The target is ErpA, an iron-sulfur cluster insertion protein from Alphaproteobacteria, and the sequence used here may cover just one domain of it.

Target sequence: MTTQDGIIVTQDAAVRIGQIMAAEHGDPGAGRLRIVVTGGGCSGFQYHFKVDEGPEEGDIEIIVDGAKVVIDDISLQYLNGSTLRFIQNLEGSYFTLDNPNATSSCGCGTSFAV

The binder is a 76-residue miniprotein that starts as: PYYYNPLQRFDSREEFEAAVERAIEEFARIAKEDGALLQIMKRPYRDEDGNRYTDEAVLLVKDGKVYGYNQFRLRN

In silico complex, binder last:
């Protein structure tokens, strides 16, 4: 495992995850933000975020300031080296992945090709 | 990267956990001094021969860049 075999989680993302888990579970460290890559989408692949209870067999778990992120090994292969960010502006608030290895992206914001 | 240590391997879960805790404590002090983030990554790993391991890495991250890295491997 190297620094290239993971996701970097920004402070803003970690803070927001903790807020979500405090609301969902009463404890900012009790749940996980799960990142999943699936086939489909404009560019061939999509990523999704959801709340999950913990790592499953084969998952990578990332912990920053008590906030927890999980991703399965196959999904990580598509997103390796990405940075998980939380964006808040006048248009909205959302998680996003900045993937330096993506060769294209769709206007919908969650599709990519490698 | 400024603080890099080679992979340390363990057969004892107790020794593995103690080493990880020491690395977390050391990097937590550095992160506080530098205004950086401490990040922990946990990963199961299987080699080509089917041996199973538990890997943990402790990272220092600032400005989106890793500048500290300790990696530990426990044989399951």
């Amino acid at each position: 495992m190297t620094t290239q075999d993971g996701i970097i989680v920004t402070q803003d993302a970690a803070v927001r995850i903790g807020q979500i888990m405090a609301a969902e579970h009463g404890d900012p460290g009790a749940g996980r933000l799960r990142i999943v890559v699936t086939g489909g989408g404009c560019s061939g692949f999509q990523y999704h975020f959801k709340v999950d209870e913990g790592p499953e067999e084969g998952d990578i778990e990332i912990i920053v300031d008590g906030a927890k992120v999980v991703i399965d090994d196959i999904s990580l292969q598509y997103l390796n080296g990405s940075t998980l960010r939380f964006i808040q502006n006048l248009e909205g608030s959302y998680f996003t992945l900045d993937n330096p290895n993506a060769t294209s992206s769709c206007g919908c914001g969650t599709s990519f090709a490698v | 990267p400024y603080y890099y240590n080679p992979l340390q391997r363990f057969d004892s879960r107790e020794e593995f956990e103690a080493a990880v805790e020491r690395a977390i404590e050391e990097f937590a002090r550095i992160a506080k001094e530098d205004g950086a983030l401490l990040q922990i990554m946990k990963r199961p790993y299987r080699d080509e021969d089917g041996n199973r391991y538990t890997d943990e890495a402790v990272l220092l991250v600032k400005d989106g860049k890793v500048y500290g890295y300790n990696q530990f491997r426990l044989r399951n």

The site takes in the target's N-terminal stretch from M1 to Q11, an acidic loop around E57, G58 and D59, the strand from I60 to V64, and nearby D73. Every structure and binding outcome described here is a computational prediction, with no experiment behind it.

In the starting design, the binder's second strand lies alongside the target strand, with backbone hydrogen bonds from binder I40 to target I63 and from binder K42 to target E61. Binder Q39 hydrogen-bonds to the backbone of target I7 and V9 and rests against I62 and V64. Each new design is built on the best one so far, called the baseline, and compared with it.

Would a design with M41Y and K42A be a stronger or a weaker candidate for binding the target?

Much weaker, the prediction says. Both mutations fall in the binder's pairing strand, where M41 lies against target I62, and K42 bonds to the backbone of E61 while leaning on I63. The mutant cannot be placed on the target with confidence, so its contacts are unknown. A rigid tyrosine ring may not fit where flexible methionine does, and alanine is too short to cover I63, but the two effects cannot be separated. The starting design remains the baseline.

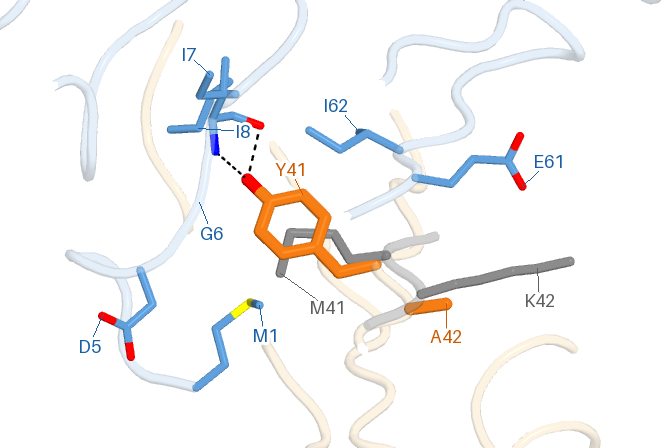
Binder mutations M41Y and K42A near target M1, I7, E61 and I62, with old side chains in gray, new ones in orange and target residues in blue. Throughout, dashed lines are the polar contacts of just the one model drawn; some don't hold up in repeat predictions, and the text doesn't count them.

What about E17D and L59N? Are they worth making?

Probably, yes: a gain in binding is predicted. Binder position 17 is in the first helix and 59 is in the third strand, and neither makes steady contact with the target before or after. The one addition is that binder D55 now rests against target M1. That hardly explains the gain, which may come indirectly from how the binder folds or sits. Both mutations join the baseline.

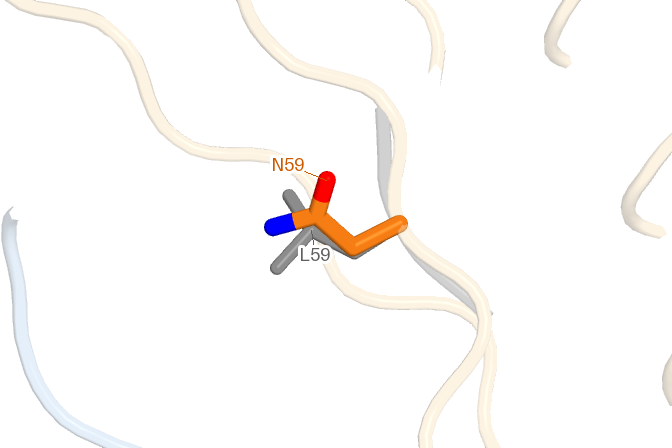
Binder mutation L59N, with no target residue close enough to be drawn.

Is a design with P44R and Y69R worse at binding than this baseline?

No, it is predicted to be better. Binder P44, in the pairing strand, simply sits against target G58, whereas R44 forms a backbone-to-backbone hydrogen bond with it. Proline has no amide hydrogen and restricts the backbone, so replacing it plausibly lets the pairing run further. Binder R43 also gains a hydrogen bond to the G58 backbone, and binder R46 now lies against target E57 and forms a salt bridge with it.

There are losses too. In the fourth strand, R69 only grazes target T3, where Y69 fits snugly. Binder L37 loses target V64, and R43 gives up its contact with M1 and a salt bridge to D5. The new bonds at the acidic loop are the likeliest source of the gain, though neither mutation is tested alone. Both are carried forward.

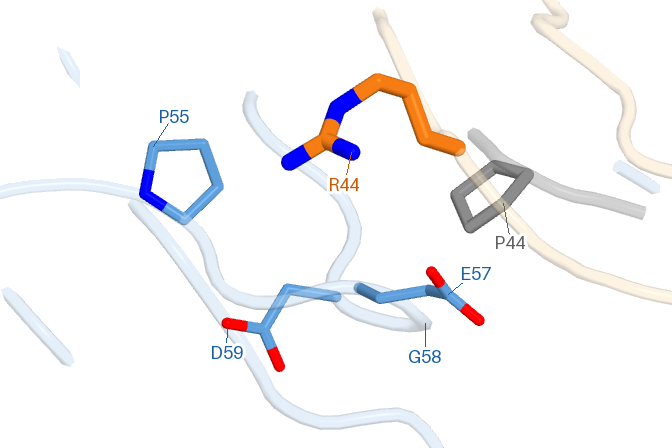
Binder mutation P44R beside target P55, E57, G58 and D59.

How do E56V and G64L rate: better binder, worse binder or equivalent?

Equivalent, as modelled. Binder position 56, in the third strand, only brushes target M1 as either glutamate or valine. In a binder loop, G64 skims target I8, and leucine extends that faint contact to T10 and T83. Added hydrophobic surface probably does little when it is not buried against anything. Neither mutation is kept.

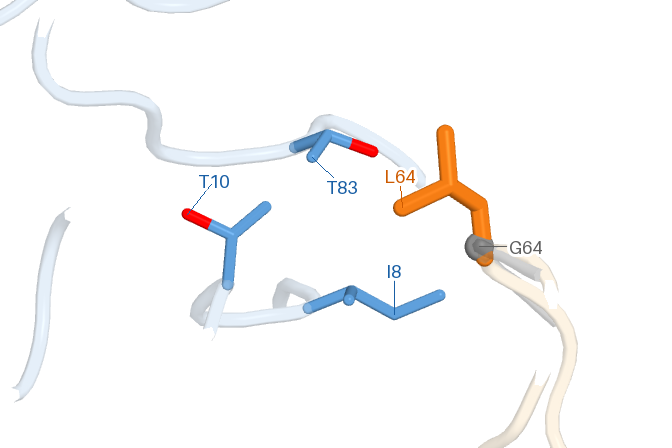
Binder mutation G64L near target I8, T10 and T83.

If only designs that improve binding are worth the budget, does one with Y2L and K42L qualify?

It doesn't; predicted binding is about flat. Binder position 2 is in a loop with no steady target contact either way. L42 keeps the backbone hydrogen bond to target E61, as a bond made by the main chain can, but no longer lies against I63. Binder Q39 trades its bond to target V9 for one to the D5 backbone, and M41 loses I60 and I62. Meanwhile, binder R43 settles against target G58 and binder V66 against D5.

These shifts seem to cancel. Lysine is apparently not required at 42, although that does not clear alanine in the earlier M41Y and K42A design. The baseline stays.

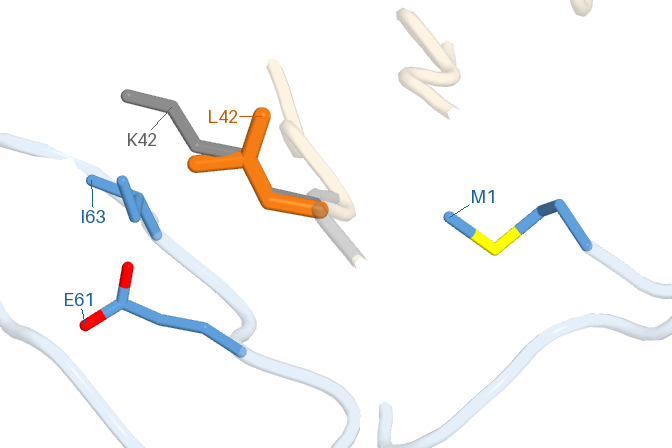
Binder mutation K42L near target M1, E61 and I63.

Are L38F and Q39T likely to hurt the interaction with the target?

Yes, a large loss is predicted. In the pairing strand, position 38 makes only glancing contact with target I63 and V64 as leucine or phenylalanine. The visible change is at 39, where threonine keeps V64 but loses I62 and both hydrogen bonds to the backbone of I7 and V9. Binder V61 also comes away from target I8.

Glutamine's long side chain ends in an amide that can both donate and accept hydrogen bonds, and threonine is probably too short to bridge these two target segments. L38F may contribute as well. Both mutations are dropped.

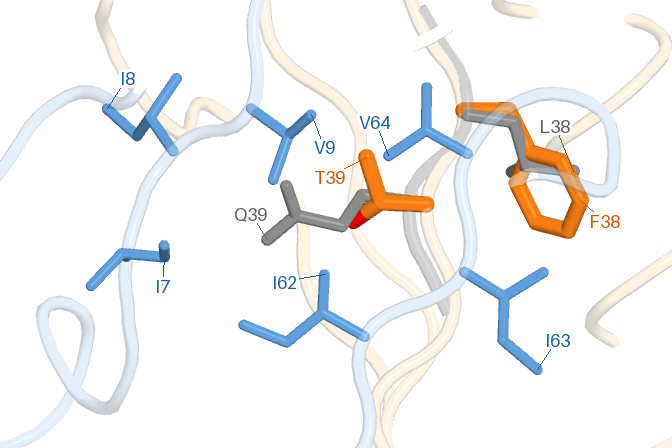
Binder mutations Q39T and L38F near target I7, I8, V9, I62, I63 and V64.

Would L37N with D55W make a stronger or a weaker candidate?

Neither; the design seems equivalent in the prediction. Binder position 37, in the pairing strand, sits against target Q11 as either leucine or asparagine, so this polar neighbor does not appear to need a hydrophobic partner. In the third strand, D55 by now only grazes target M1, and tryptophan makes no steady contact despite its size. The baseline is unchanged.

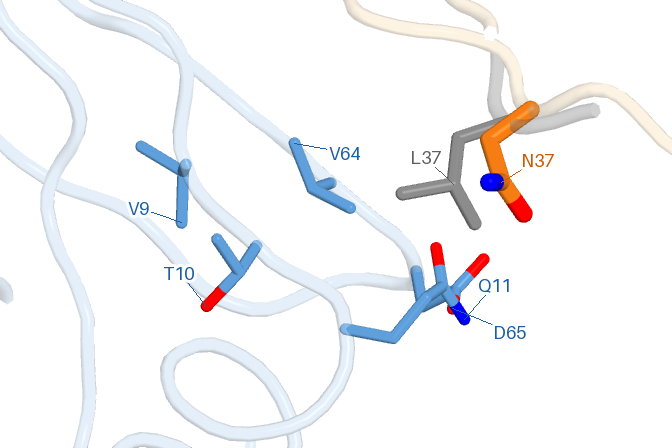
Binder mutation L37N near target T10, Q11, V64 and D65.

Is it worth trying R43Y and R69Q?

Not for binding, where little change is expected. Binder R43 hydrogen-bonds to the target's G58 backbone. Tyrosine instead lays its ring against M1, G58 and I60 and hydrogen-bonds to D73, while binder M41 loses its contact with I60. The ring may be taking over surface that its neighbor already covers, making this more an exchange than an addition. Position 69 merely swaps a light touch on target T3 for one on Q4. Neither mutation is adopted.

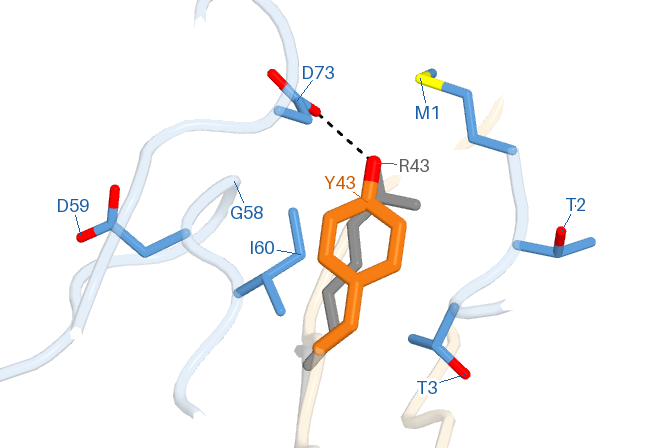
Binder mutation R43Y among target M1, G58, D59, I60 and D73.

Is R43Y combined with K65R worse at binding than the baseline?

No, it is predicted to be about equivalent. Y43 makes the same contacts with target M1, G58, I60 and D73, and binder M41 again loses I60. In the fourth strand, lysine and arginine at 65 both just skim target I8. Two matching results with different partner mutations suggest that tyrosine is a workable alternative at 43, without being an advantage. The baseline keeps R43 and K65.

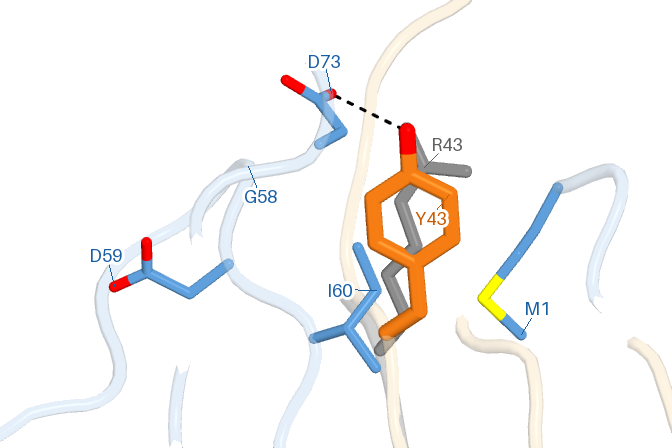
Binder mutation R43Y with target M1, G58, D59, I60 and D73.

Do R46Y and D55T give a better, worse or equivalent binder?

A worse one, by prediction. Binder Y46 still lies against target E57 but, being uncharged, cannot make arginine's salt bridge. Binder R44 and R52 form salt bridges with E57 instead, and T55 loses the faint contact with target M1. The substitute bridges may be less well placed than the original, though D55T could also carry some of the cost. The pair is set aside.

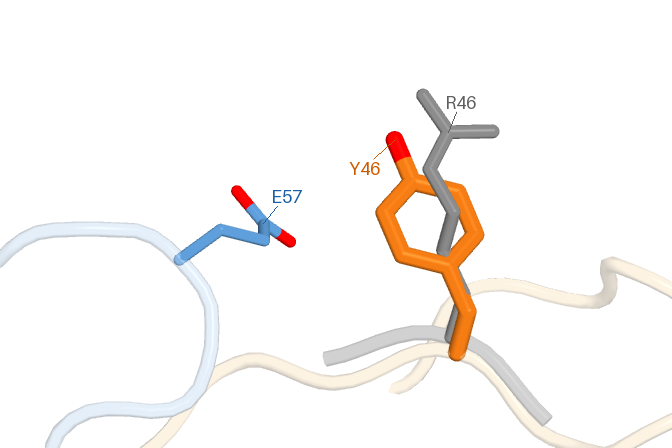
Binder mutation R46Y beside target E57.

Does L38F with R46Y earn a place in a budget reserved for improvements?

It doesn't; predicted binding falls sharply. Y46 again rests on target E57 without a salt bridge, and this time no replacement bridge appears. F38 still only brushes target I63 and V64.

Both designs containing L38F fare far worse, which makes it suspect and cautions against blaming the earlier loss on Q39T alone. Its target contacts offer no explanation, so the ring may be disturbing the binder's own packing. The baseline holds.

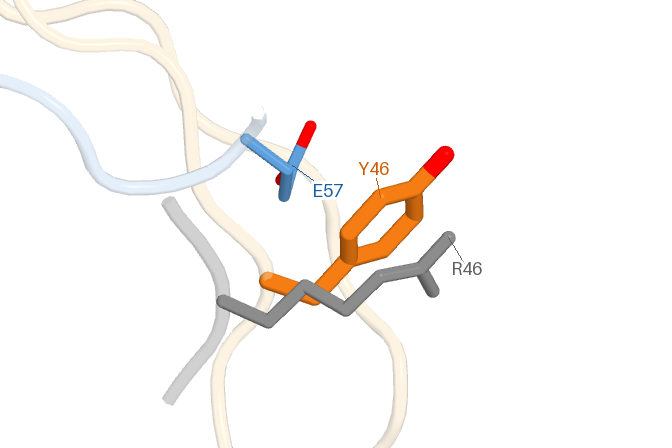
Binder mutation R46Y with target E57.

Could Q39I and R46N harm the interaction?

Yes, they are predicted to harm it badly, and no reliable bound arrangement emerges. Isoleucine has no polar group to replace Q39's hydrogen bonds with the backbone of target I7 and V9. Asparagine lacks the charge and reach that R46 uses at target E57. Weakening both ends of the pairing strand at once could account for the result, but their shares are unknown. Neither mutation goes forward.

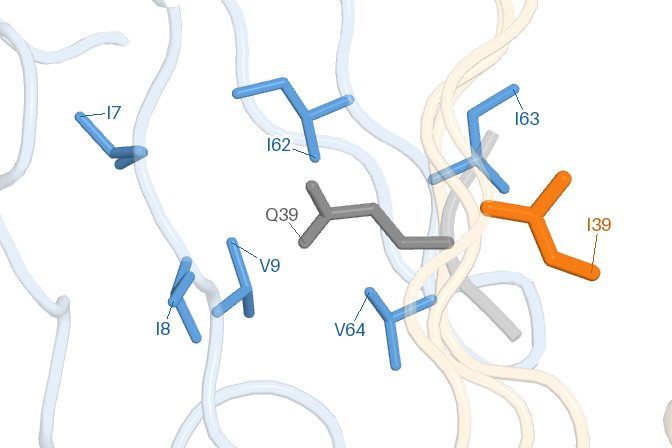
Binder mutation Q39I, laid onto the earlier design's pose, near target I7, V9, I62 and V64.

Is a design with I40V and R46M a stronger or a weaker candidate?

Neither, it seems; predicted binding is about the same. Valine, like isoleucine, is hydrophobic, branched and well suited to a strand, and binder V40 keeps the backbone hydrogen bond to target I63. M46 only grazes target E57, but binder R52 picks up a salt bridge there.

So the bridge from position 46 is not indispensable. R52 may compensate, although the same bridge does not rescue the R46Y and D55T design. The baseline retains I40 and R46.

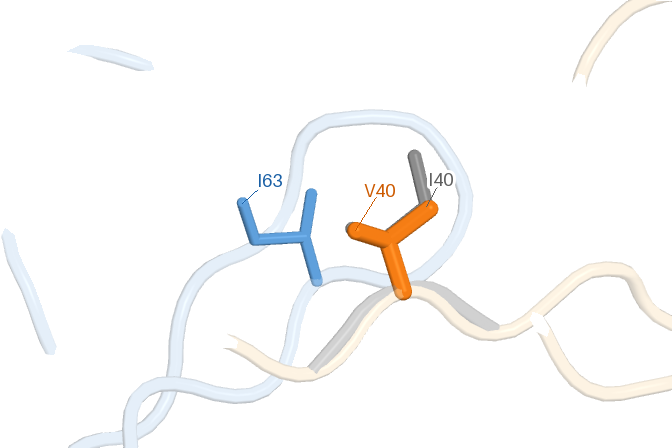
Binder mutation I40V beside target I63.

Would R43L and Y45M be worthwhile?

Probably not, as binding is predicted to fall. Binder L43 lies against target M1, G58 and I60, much as tyrosine does, but makes neither arginine's hydrogen bond to G58 nor tyrosine's to D73. Further along the strand, position 45 moves from grazing target E57 to resting on G58.

The other end of the interface shifts too. Binder Q39 loses both bonds to target I7 and V9 and bonds to the D5 backbone instead, and L37 leaves Q11. New contacts from binder M41 to target G6 and from V66 to D5 apparently do not make up for this. Position 43 may need a side chain that can hydrogen-bond, though Y45M could be responsible. Both are discarded.

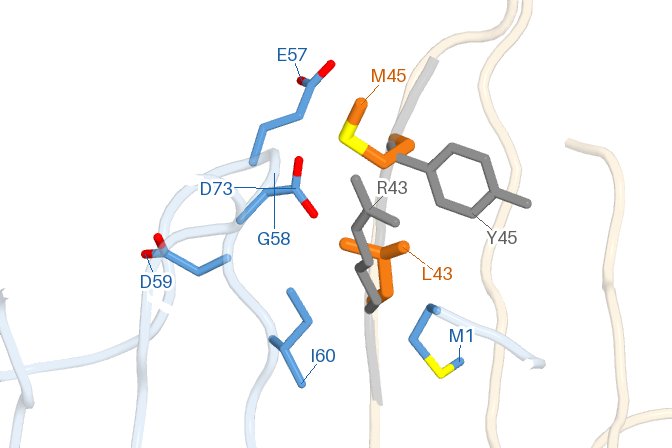
Binder mutations R43L and Y45M near target M1, E57, G58, I60 and D73.

Does a design with E56L and A57Y bind less well than the baseline?

Yes, it is predicted to be worse. Both positions are in the binder's third strand and just brush target M1, and neither larger hydrophobic replacement makes a steady contact. Target I63 is now covered by binder I40 instead of K42, and binder R43 settles against G58. These small changes do not clearly explain the loss. Since valine at 56 is tolerated earlier, bulk at 57 is a possible cause, but it is not isolated. The baseline stands.

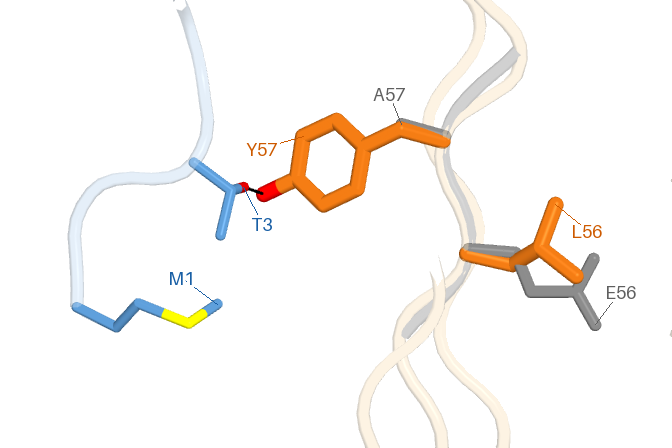
Binder mutations A57Y and E56L near target M1 and T3.

How do I40T and R46E compare: better, worse or equivalent?

Worse, according to the prediction. Binder T40 keeps the backbone hydrogen bond to target I63, but binder K42 loses its side-chain contact there. E46 scarcely reaches target E57 and replaces an attractive charge pair with two negative charges. Binder M41 gains contact with target G6, and R43 with G58 and I60, without offsetting the loss.

Given the level result for I40V and R46M, repulsion at the acidic loop is a reasonable explanation, although polar threonine at 40 may also matter. Neither mutation is retained.

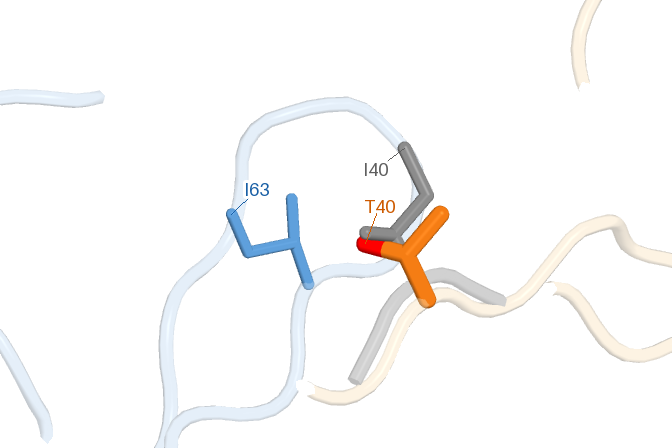
Binder mutation I40T beside target I63.

The best design overall carries E17D, L59N, P44R and Y69R. It is predicted to bind far better than the starting design, and its interface is modelled with confidence.

Final sequence: PYYYNPLQRFDSREEFDAAVERAIEEFARIAKEDGALLQIMKRRYRDEDGNRYTDEAVNLVKDGKVYGRNQFRLRN

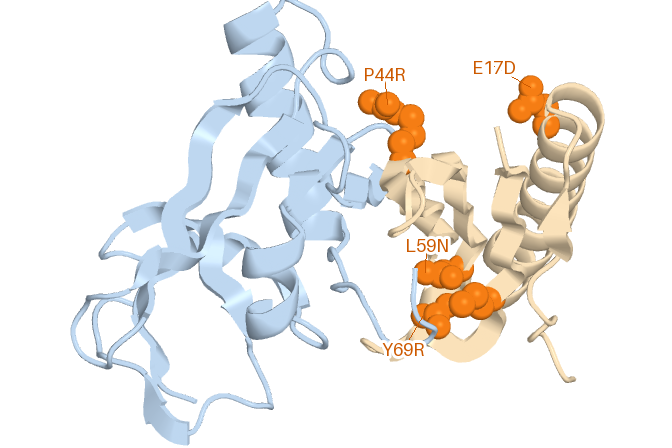
The whole final complex, with the target in pale blue, the binder in pale orange and the side chains that differ from the start as orange spheres.

What does this target want from a binder?

The predictions favor a strand that pairs with the target's backbone, from binder 40 to I63, 42 to E61 and 44 to G58. That suggests a strand-friendly hydrophobic residue such as isoleucine or valine at 40, a long side chain such as lysine or leucine at 42, and arginine rather than proline at 44.

Around that strand, they favor glutamine at 39 to bond with the backbone of target I7 and V9, and flexible methionine at 41 against M1, I60 and I62. Binder V61 adds a hydrophobic contact with target I8. Position 43 does best with a hydrogen-bonding side chain, arginine or tyrosine, and target E57 is well served by a nearby positive charge, supplied by binder R46.

The predictions disfavor designs with phenylalanine at 38, threonine or isoleucine at 39, M41Y together with K42A, or tyrosine, asparagine or glutamate at 46, bearing in mind that every mutation is tested with a partner. They show no reward for adding hydrophobic bulk at the fringe, at binder positions 55, 56, 57 or 64.